The target was a DUF1311 domain-containing protein from Marivirga atlantica. Its site was largely helical, mixing hydrophobic side chains with charged and polar ones. The starting binder was a 76-residue minibinder with four helices.

Target sequence: MKLIKPLVIVYIRFSNFKEKMKLRIFLFLPIVIMASCNKSNTRYADSCEEFNAIDLQLLNTIESISEKYKSEKLFLQHFKNSQIYWIQYRDRQVRALYPLKKENYSKQYGESYGLCKCKELTKLSKIRLKELERWLSEPNKTEKCPNSIM

Starting binder: MSMEEFLSEYTKEELEEILEVAKNDSDKDLSSAAKKVMKAMKSGGDDEDSDVIKYELYMILLKLYKKIQEILKKLQ

Modelled complex:
């Protein structure tokens, strides 16, 4: 997650800058900032890059389910609520695994804490991806409990 | 990074900038979510569950990150 905020901020300010100034002179500013971000990208990719990818995969899956069932308003309401509570569950499981003292995470869990947290988030998120696949697959008519909207 | 920790990395001013850009995005789901969050921030959230607002804001940030990844892919 370390690289997401700098990239989002650059994008936002580029978008605002482009809207206020339609001159080509200001197009080079995002290039300079992206060059600075490129120096750090390759060094941090392994620790949380898998989690970032899985989180985007979850976003894409959620969007696909919402499109498939776009006319099913009651289902979409309950599905969204299930996602809201699931993300709270995910985060609280990580908190239970690594109880936080406010200021000394590195001291308490070592300097690899960020990596370990991302690995656990990835694990829980992969399980959720599998759970969500039920709404993108064809119903299995031989299942004893086939009575979902899927 | 948990959703709470991820969101805490942004100042209120940064979040307001983000929401203004998202509000004007052509993606109706994104702009609608941004308007909902901006309304809740102005009213102090008395009509909206804070977990719902945090989720909406998190999803807005993920959608923007996705857009950025797509742009970066085109540049390389």
């Amino acid at each position: 997650m370390k690289l997401i905020k700098p990239l989002v901020i650059v994008y936002i300010r580029f978008s605002n800058f482009k809207e206020k100034m339609k001159l080509r002179i200001f197009l080079f500013l995002p290039i300079v900032i992206m060059a600075s971000c490129n120096k750090s990208n390759t060094r941090y990719a392994d620790s949380c890059e898998e989690f970032n990818a899985i989180d985007l995969q979850l976003l894409n899956t959620i969007e696909s389910i919402s499109e498939k069932y776009k006319s099913e308003k009651l289902f979409l309401q309950h599905f969204k609520n299930s996602q809201i509570y699931w993300i709270q569950y995910r985060d609280r499981q990580v908190r239970a695994l690594y109880p936080l003292k406010k200021e000394n995470y590195s001291k308490q869990y070592g300097e690899s804490y960020g990596l370990c947290k991302c690995k656990e988030l990835t694990k829980l998120s992969k399980i959720r991806l599998k759970e969500l696949e039920r709404w993108l697959s064809e119903p299995n008519k031989t299942e004893k409990c086939p009575n979902s909207i899927m | 990074m948990s959703m709470e920790e991820f969101l805490s990395e942004y100042t209120k001013e940064e979040l307001e900038e983000i929401l203004e850009v998202a509000k004007n995005d052509s993606d109706k789901d994104l702009s609608s979510a941004a308007k909902k969050v901006m309304k809740a921030m102005k009213s102090g959230g008395d009509d909206e569950d804070s977990d719902v607002i945090k989720y909406e804001l998190y999803m807005i940030l993920l959608k923007l990150y996705k857009k950025i990844q797509e742009i970066l892919k085109k540049l390389q």

All structures here were computed, and every change in binding reflects how a structure prediction model judged the interface, with nothing measured. The binder's first two helices and its fourth met the target's N-terminal stretch, while its first and fourth also reached the regions from D55 to E63 or K80 to D91. Each candidate was built on and compared with the working design, initially the starting binder.

## Candidate 1

Y10Q, in the loop after helix 1, and L75W, at the end of helix 4, were together predicted to be harmless. Y10 had rested against target K5 and I9, whereas glutamine found no stable partner. W75 only grazed target V8 in place of leucine's contact with M34. The binder shifted and made new contacts near its N-terminus, which may have offset the losses. The working design stayed as it was.

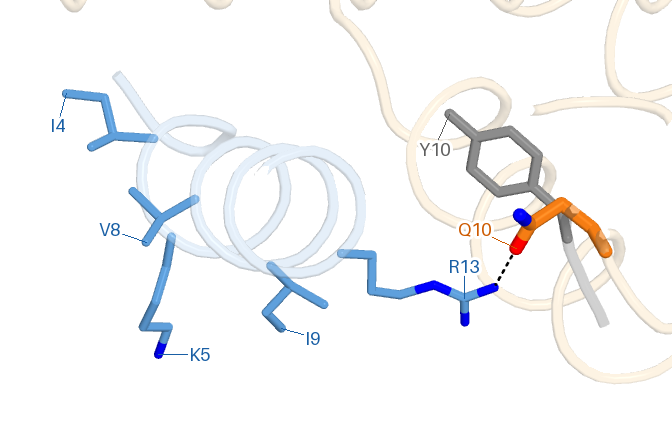
Y10Q near target K5, V8 and I9, with the old side chain gray, the new one orange and target residues blue. Here and below, any dashes link polar atoms that lie close in one sampled model; the text follows the consensus of the predictions, so the two can differ.

## Candidate 2

The combination of S2A, V21L, D25F and Y58F was predicted to be harmful and was dropped. On helix 4, F58 still lay against target I87 but lacked the hydroxyl that had hydrogen-bonded to target D55, a plausible cost. On helix 2, L21 kept target I12 and traded S15 for Y11. The two loop substitutions changed little in their contacts.

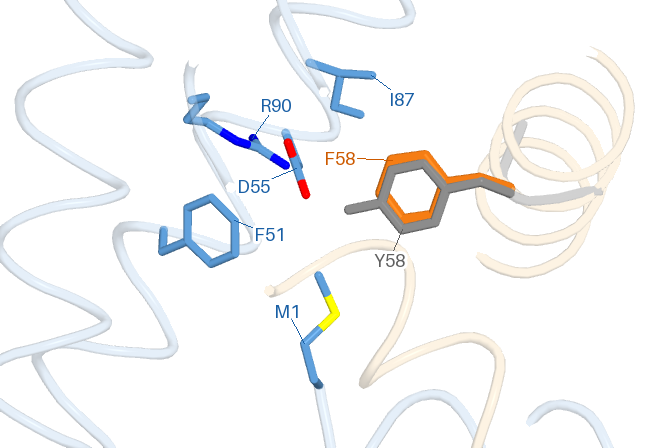
Y58F with target M1, D55 and I87.

## Candidate 3

E5Q and Y10K were predicted to be harmful as a pair. Removing the charge at helix 1 position 5 reduced a salt bridge with target K117 to a hydrogen bond. K10 left target K5 and I9 as the binder shifted, perhaps because one lysine sits poorly beside another. Neither was kept.

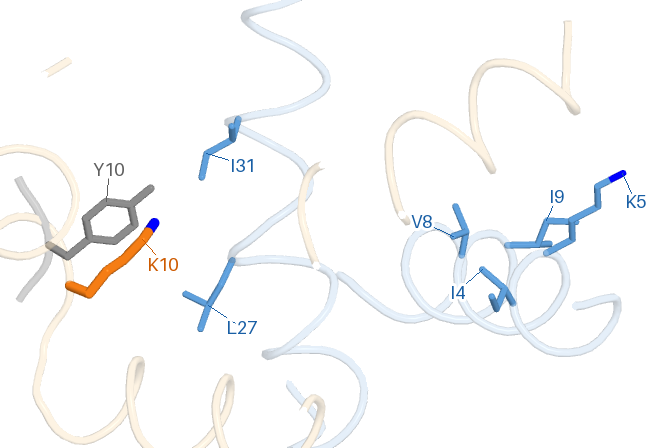
Y10K with target K5, I9 and I31.

## Candidate 4

Y55F and L62I, both on helix 4, were predicted to be very harmful. Y55 had spread across target K80, Q83 and I84, and L62 had leaned on target D55. The candidate could not be placed reliably, so its contacts offered no explanation. Removing a hydroxyl and moving a branch closer to the backbone are small changes, suggesting a demanding fit at one or both positions.

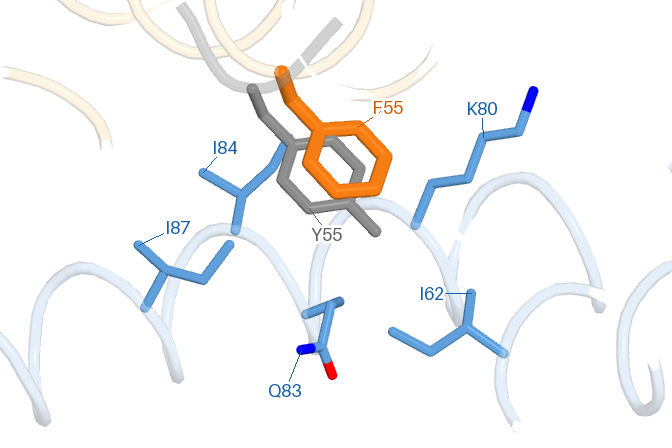
Y55F with target K80, Q83, I84 and I87.

## Candidate 5

E4D, D51L, E56D and Y65I were predicted to be helpful, and all four entered the working design. D51, on helix 4, had hardly reached target I84 and Q88, but leucine packed against both. Covering a hydrophobic isoleucine with a nonpolar side chain is a likely source of gain, although it was not tested alone.

Further along that helix, D56 preserved the salt bridge to target K80, and I65 kept target I4 while releasing L56. D4, in helix 1, had no lasting contact. Binder Y55 also extended onto target I87.

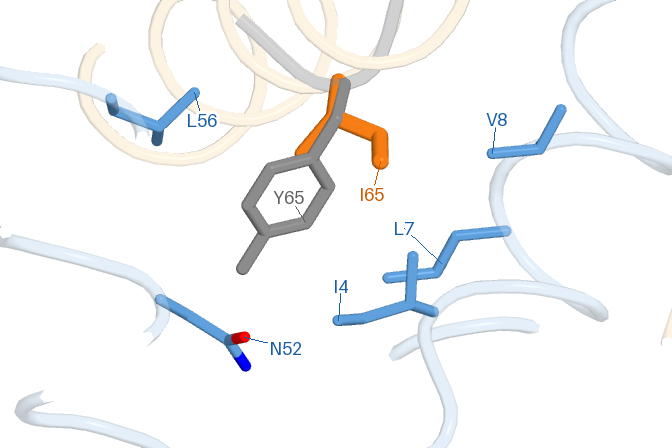
Y65I with target I4, V8 and L56.

## Candidate 6

E5D, E9K, L51D and D56E, the last two restoring starting residues, were predicted to be harmful and were discarded. Positions 5 and 56 kept their salt bridges, and position 9 kept a backbone hydrogen bond with target K5. The clearest change was that D51 hydrogen-bonded to target Q88 but left I84, again suggesting that nonpolar packing suited this spot better.

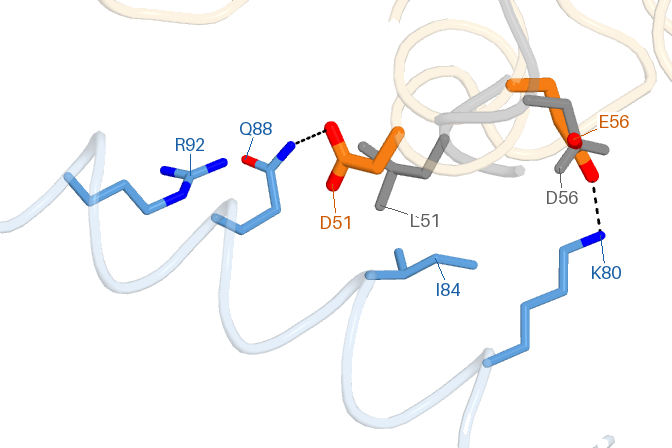
L51D and D56E with target K80, I84 and Q88.

## Candidate 7

For I18W, L51N, Y58P and I68N, the predicted effect was severely harmful. No dependable binding arrangement emerged, though there were several possible causes. Tryptophan added bulk where I18 on helix 2 had met target V8 and I12. Asparagines replaced hydrophobic side chains facing target I84 and the L7, V8 and Y11 patch, and proline could have disrupted helix 4.

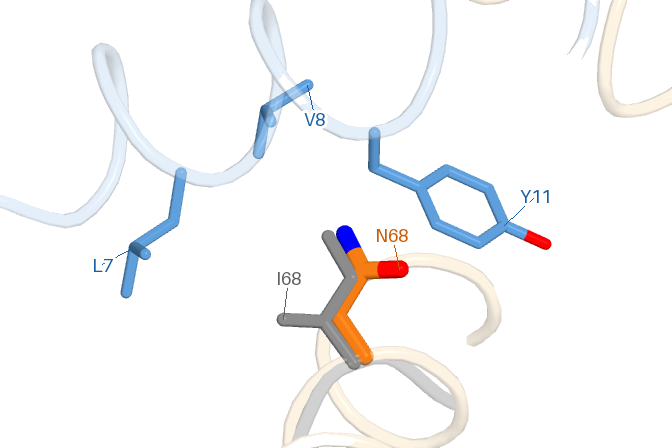
I68N overlaid on the working design's pose, with target L7, V8 and Y11.

## Candidate 8

L62F and Q69V on helix 4 were predicted to be strongly harmful. L62 had fitted against target D55 and L56, while the larger ring lay against L56, L59 and N60 instead. Position 69 lost only a faint touch on target L56. A poor fit at 62 therefore seemed the likelier cause, even though phenylalanine reached new neighbors. Both were left behind.

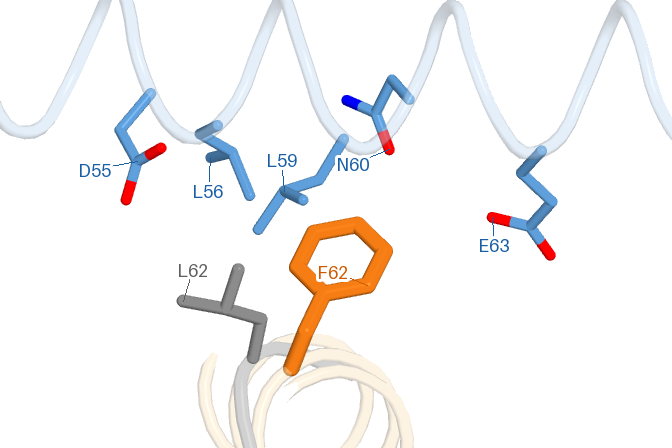
L62F with target D55, L56, L59 and N60.

## Candidate 9

Together, E9F, E17W, K66M and L75W were predicted to be very harmful. The aromatic residues at 9 and 17 gave up a backbone hydrogen bond with target K5 and a salt bridge with target R13. M66 exchanged a hydrogen bond to target N60 for packing on L59, and W75 lost target L27. The binder shifted, and its added hydrophobic surface apparently did not make up for the polar links.

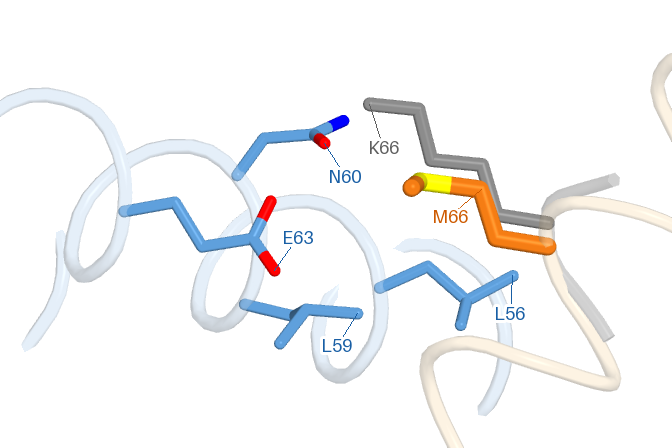
K66M with target L59, N60 and E63.

## Candidate 10

S2P, L61N, K67I and L75F were predicted to be highly harmful. The binder adopted a different pose in which none of the four held on to the target. Previously, S2 had touched target D91 and L75 target L27, while L61 and K67 on helix 4 had only brushed V8 and Y11. These modest contacts did not explain so large a change.

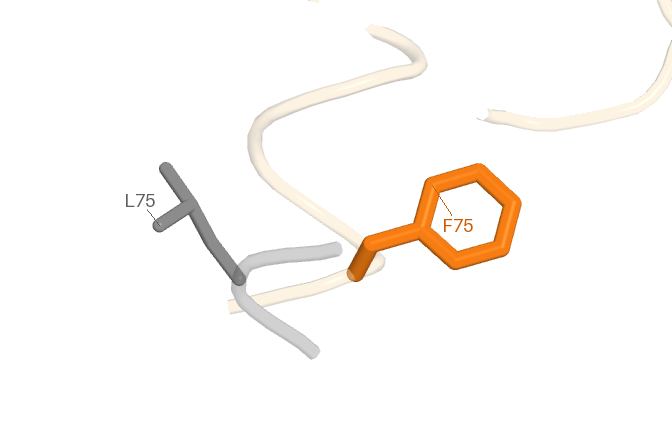
L75F with the previous binder overlaid on the new pose and no target residue close enough to draw.

## Candidate 11

The prediction for E14D, D56Y, K67Q and L72D was strongly harmful. On helix 2, D14 retained its salt bridge with target K5, and on helix 4, Q67 gained a hydrogen bond to target Y11. However, Y56 could not pair its charge with target K80, having none, and D72 put a charge where leucine had skimmed target L7. Either could have contributed, and the set was rejected.

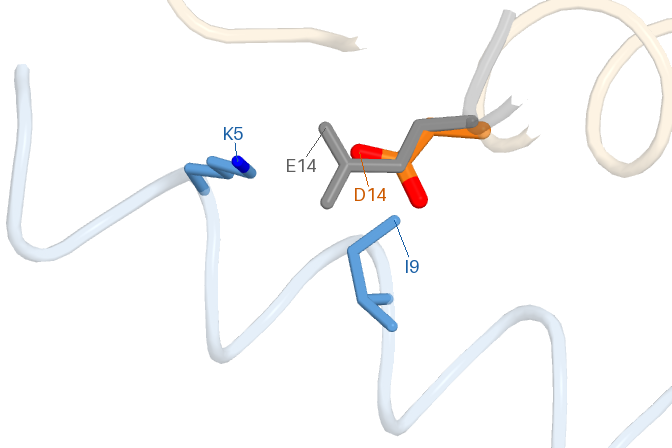
E14D with target K5 and I9.

## Candidate 12

M3I, E17S, Y55M and L62R were predicted to be very harmful. I3 in helix 1 still packed on target I87 but lost the backbone hydrogen bond with D91. S17 lost the salt bridge to target R13, and M55 no longer covered target I87. R62 formed a salt bridge with target D55 while leaving L56, but this attractive charge pair did not rescue the candidate.

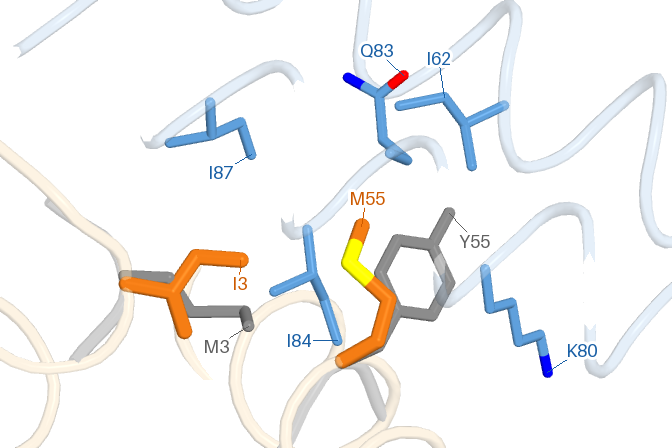
Y55M and M3I with target K80, Q83, I84 and I87, the previous binder overlaid on the new pose.

## Candidate 13

V21A and K66R were predicted to be helpful, and both joined the working design. A21 kept target I12 and gave up S15, and both it and binder E17 gained backbone hydrogen bonds with target N16. The smaller side chain may have let helix 2 settle closer.

On helix 4, K66 had by then retained only its hydrogen bond to target N60. Arginine kept that bond and recovered the starting binder's packing on L59 and salt bridge with E63, plausibly through its longer reach and broader charged tip. The two contributions could not be separated.

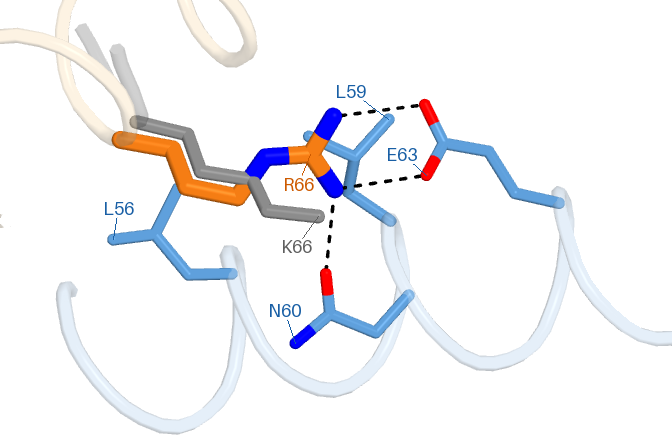
K66R with target L59, N60 and E63.

## Candidate 14

V52E and I68A, both on helix 4, were predicted to be harmless, with no clear gain, and were not carried forward. E52 packed against target K80 and I84 and formed a salt bridge with K80. A68 kept target L7 and Y11 but lost V8, which binder I65 picked up. The backbone bonds with target N16 disappeared, so gains and losses may have balanced.

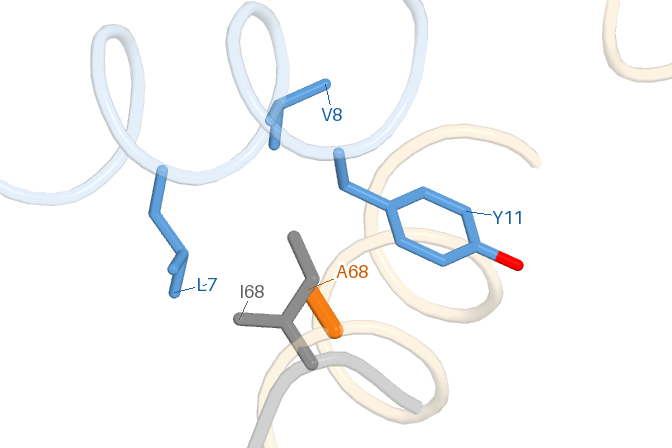
I68A with target L7, V8 and Y11.

## Candidate 15

Y10L and Y58L were predicted to be severely harmful, leaving no reliable model of the complex. Y10 had covered target K5 and I9, and Y58 had joined a hydrogen bond to target D55 with packing on I87. Leucine offers neither hydroxyl nor ring. Since Y10 had been replaced without penalty in candidate 1, position 58 was the stronger suspect.

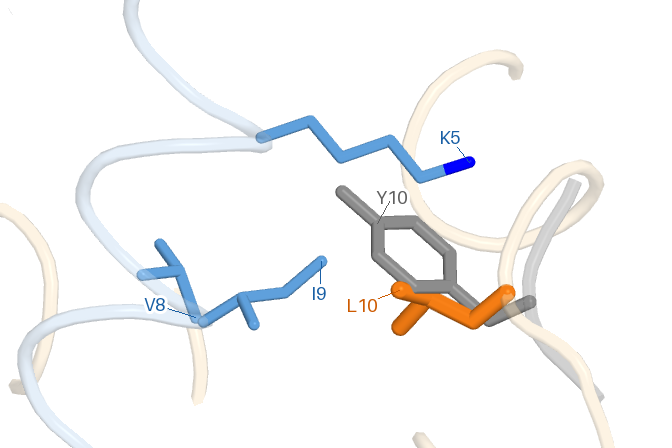
Y10L with target K5, V8 and I9.

## Candidate 16

Y10F, E14A, I18L and D25E, in and around helix 2, were predicted to be harmful and were set aside. F10 and A14 both lost target K5 and I9, including the salt bridge from E14. L18 left target V8 and I12 and barely reached I9, while E25 lost a marginal contact with Y11. The binder shifted, suggesting that these residues had jointly held it against the target's N-terminal helix.

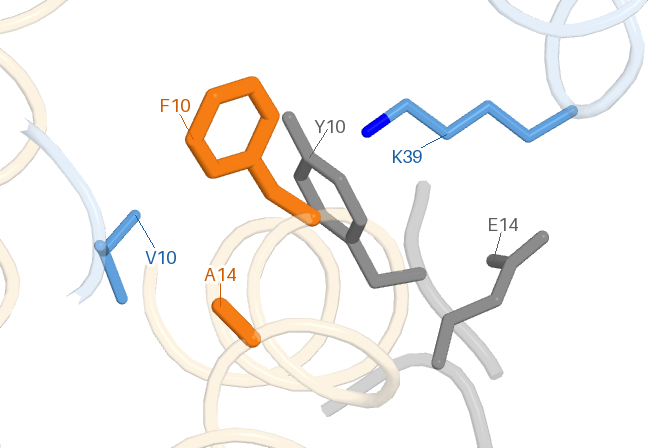
Y10F and E14A with target V10 and K39, the previous binder overlaid on the new pose.

## Candidate 17

E9Y, Y55K, I68V and L75F were predicted to be highly harmful. With no trustworthy placement, only the former contacts offered clues. Y55K removed the ring spanning target K80, Q83, I84 and I87 and put a positive charge near K80. It seemed a likelier cause than I68V, since even alanine had been tolerated at 68, but the substitutions at 9 and 75 could also have mattered.

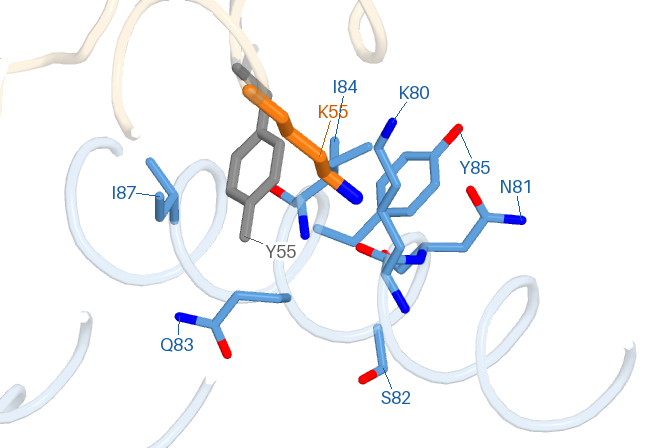
Y55K overlaid on the working design's pose, with target K80, Q83, I84 and I87.

## Candidate 18

S2R, I18N, Y55M and L62K were predicted to be very harmful, and the complex could not be modelled with confidence. S2 had bordered target D91, and the other three had supplied packing on separate target helices. Making 18 polar and 62 charged while removing the ring at 55 may have weakened all three patches at once.

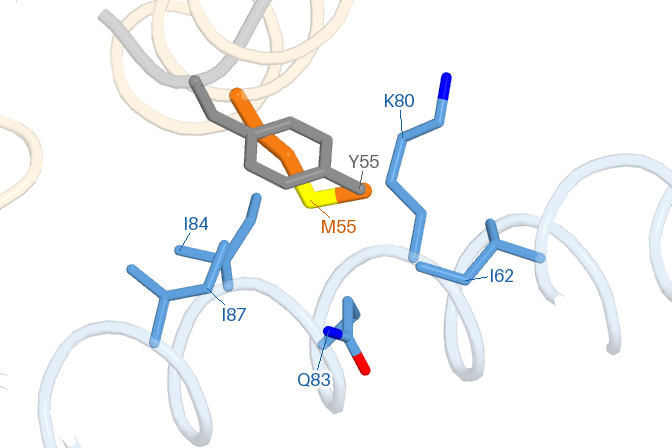
Y55M with target K80, Q83, I84 and I87.

## What this target wants

The best design was candidate 13, carrying E4D, V21A, D51L, E56D, Y65I and K66R. It was predicted to bind far better than the starting binder, with a confidently modelled interface.

Final binder: MSMDEFLSEYTKEELEEILEAAKNDSDKDLSSAAKKVMKAMKSGGDDEDSLVIKYDLYMILLKLIRKIQEILKKLQ

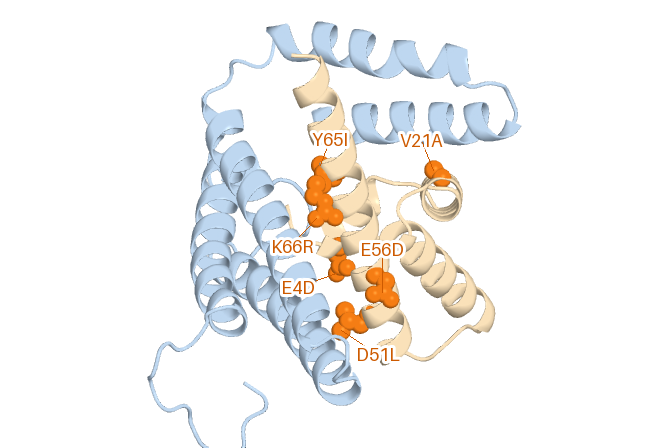
The final complex, with the target pale blue, the binder pale orange and side chains that differ from the start as orange spheres.

The predictions favored a packed face on helix 4: leucine at 51 against target I84, Y85 and Q88, tyrosine at 55 across target K80 to I87, tyrosine at 58 reaching target D55 and I87, and leucine at 62 against target D55 and L56. Every candidate that altered 55, 58 or 62 fared worse, though always alongside other substitutions. Against the target's N-terminal helix, they favored isoleucine at 18 and a small residue at 21, while 10, 68 and 75 tolerated some change.

Around that packing, the predictions favored complementary charges: acidic residues at binder positions 5, 14, 17 and 56 facing target K117, K5, R13 and K80, and arginine at 66 reaching target N60 and E63. They argued against trading those charges for aromatic rings, adding bulk at 62, or putting polar residues at 18 and 51.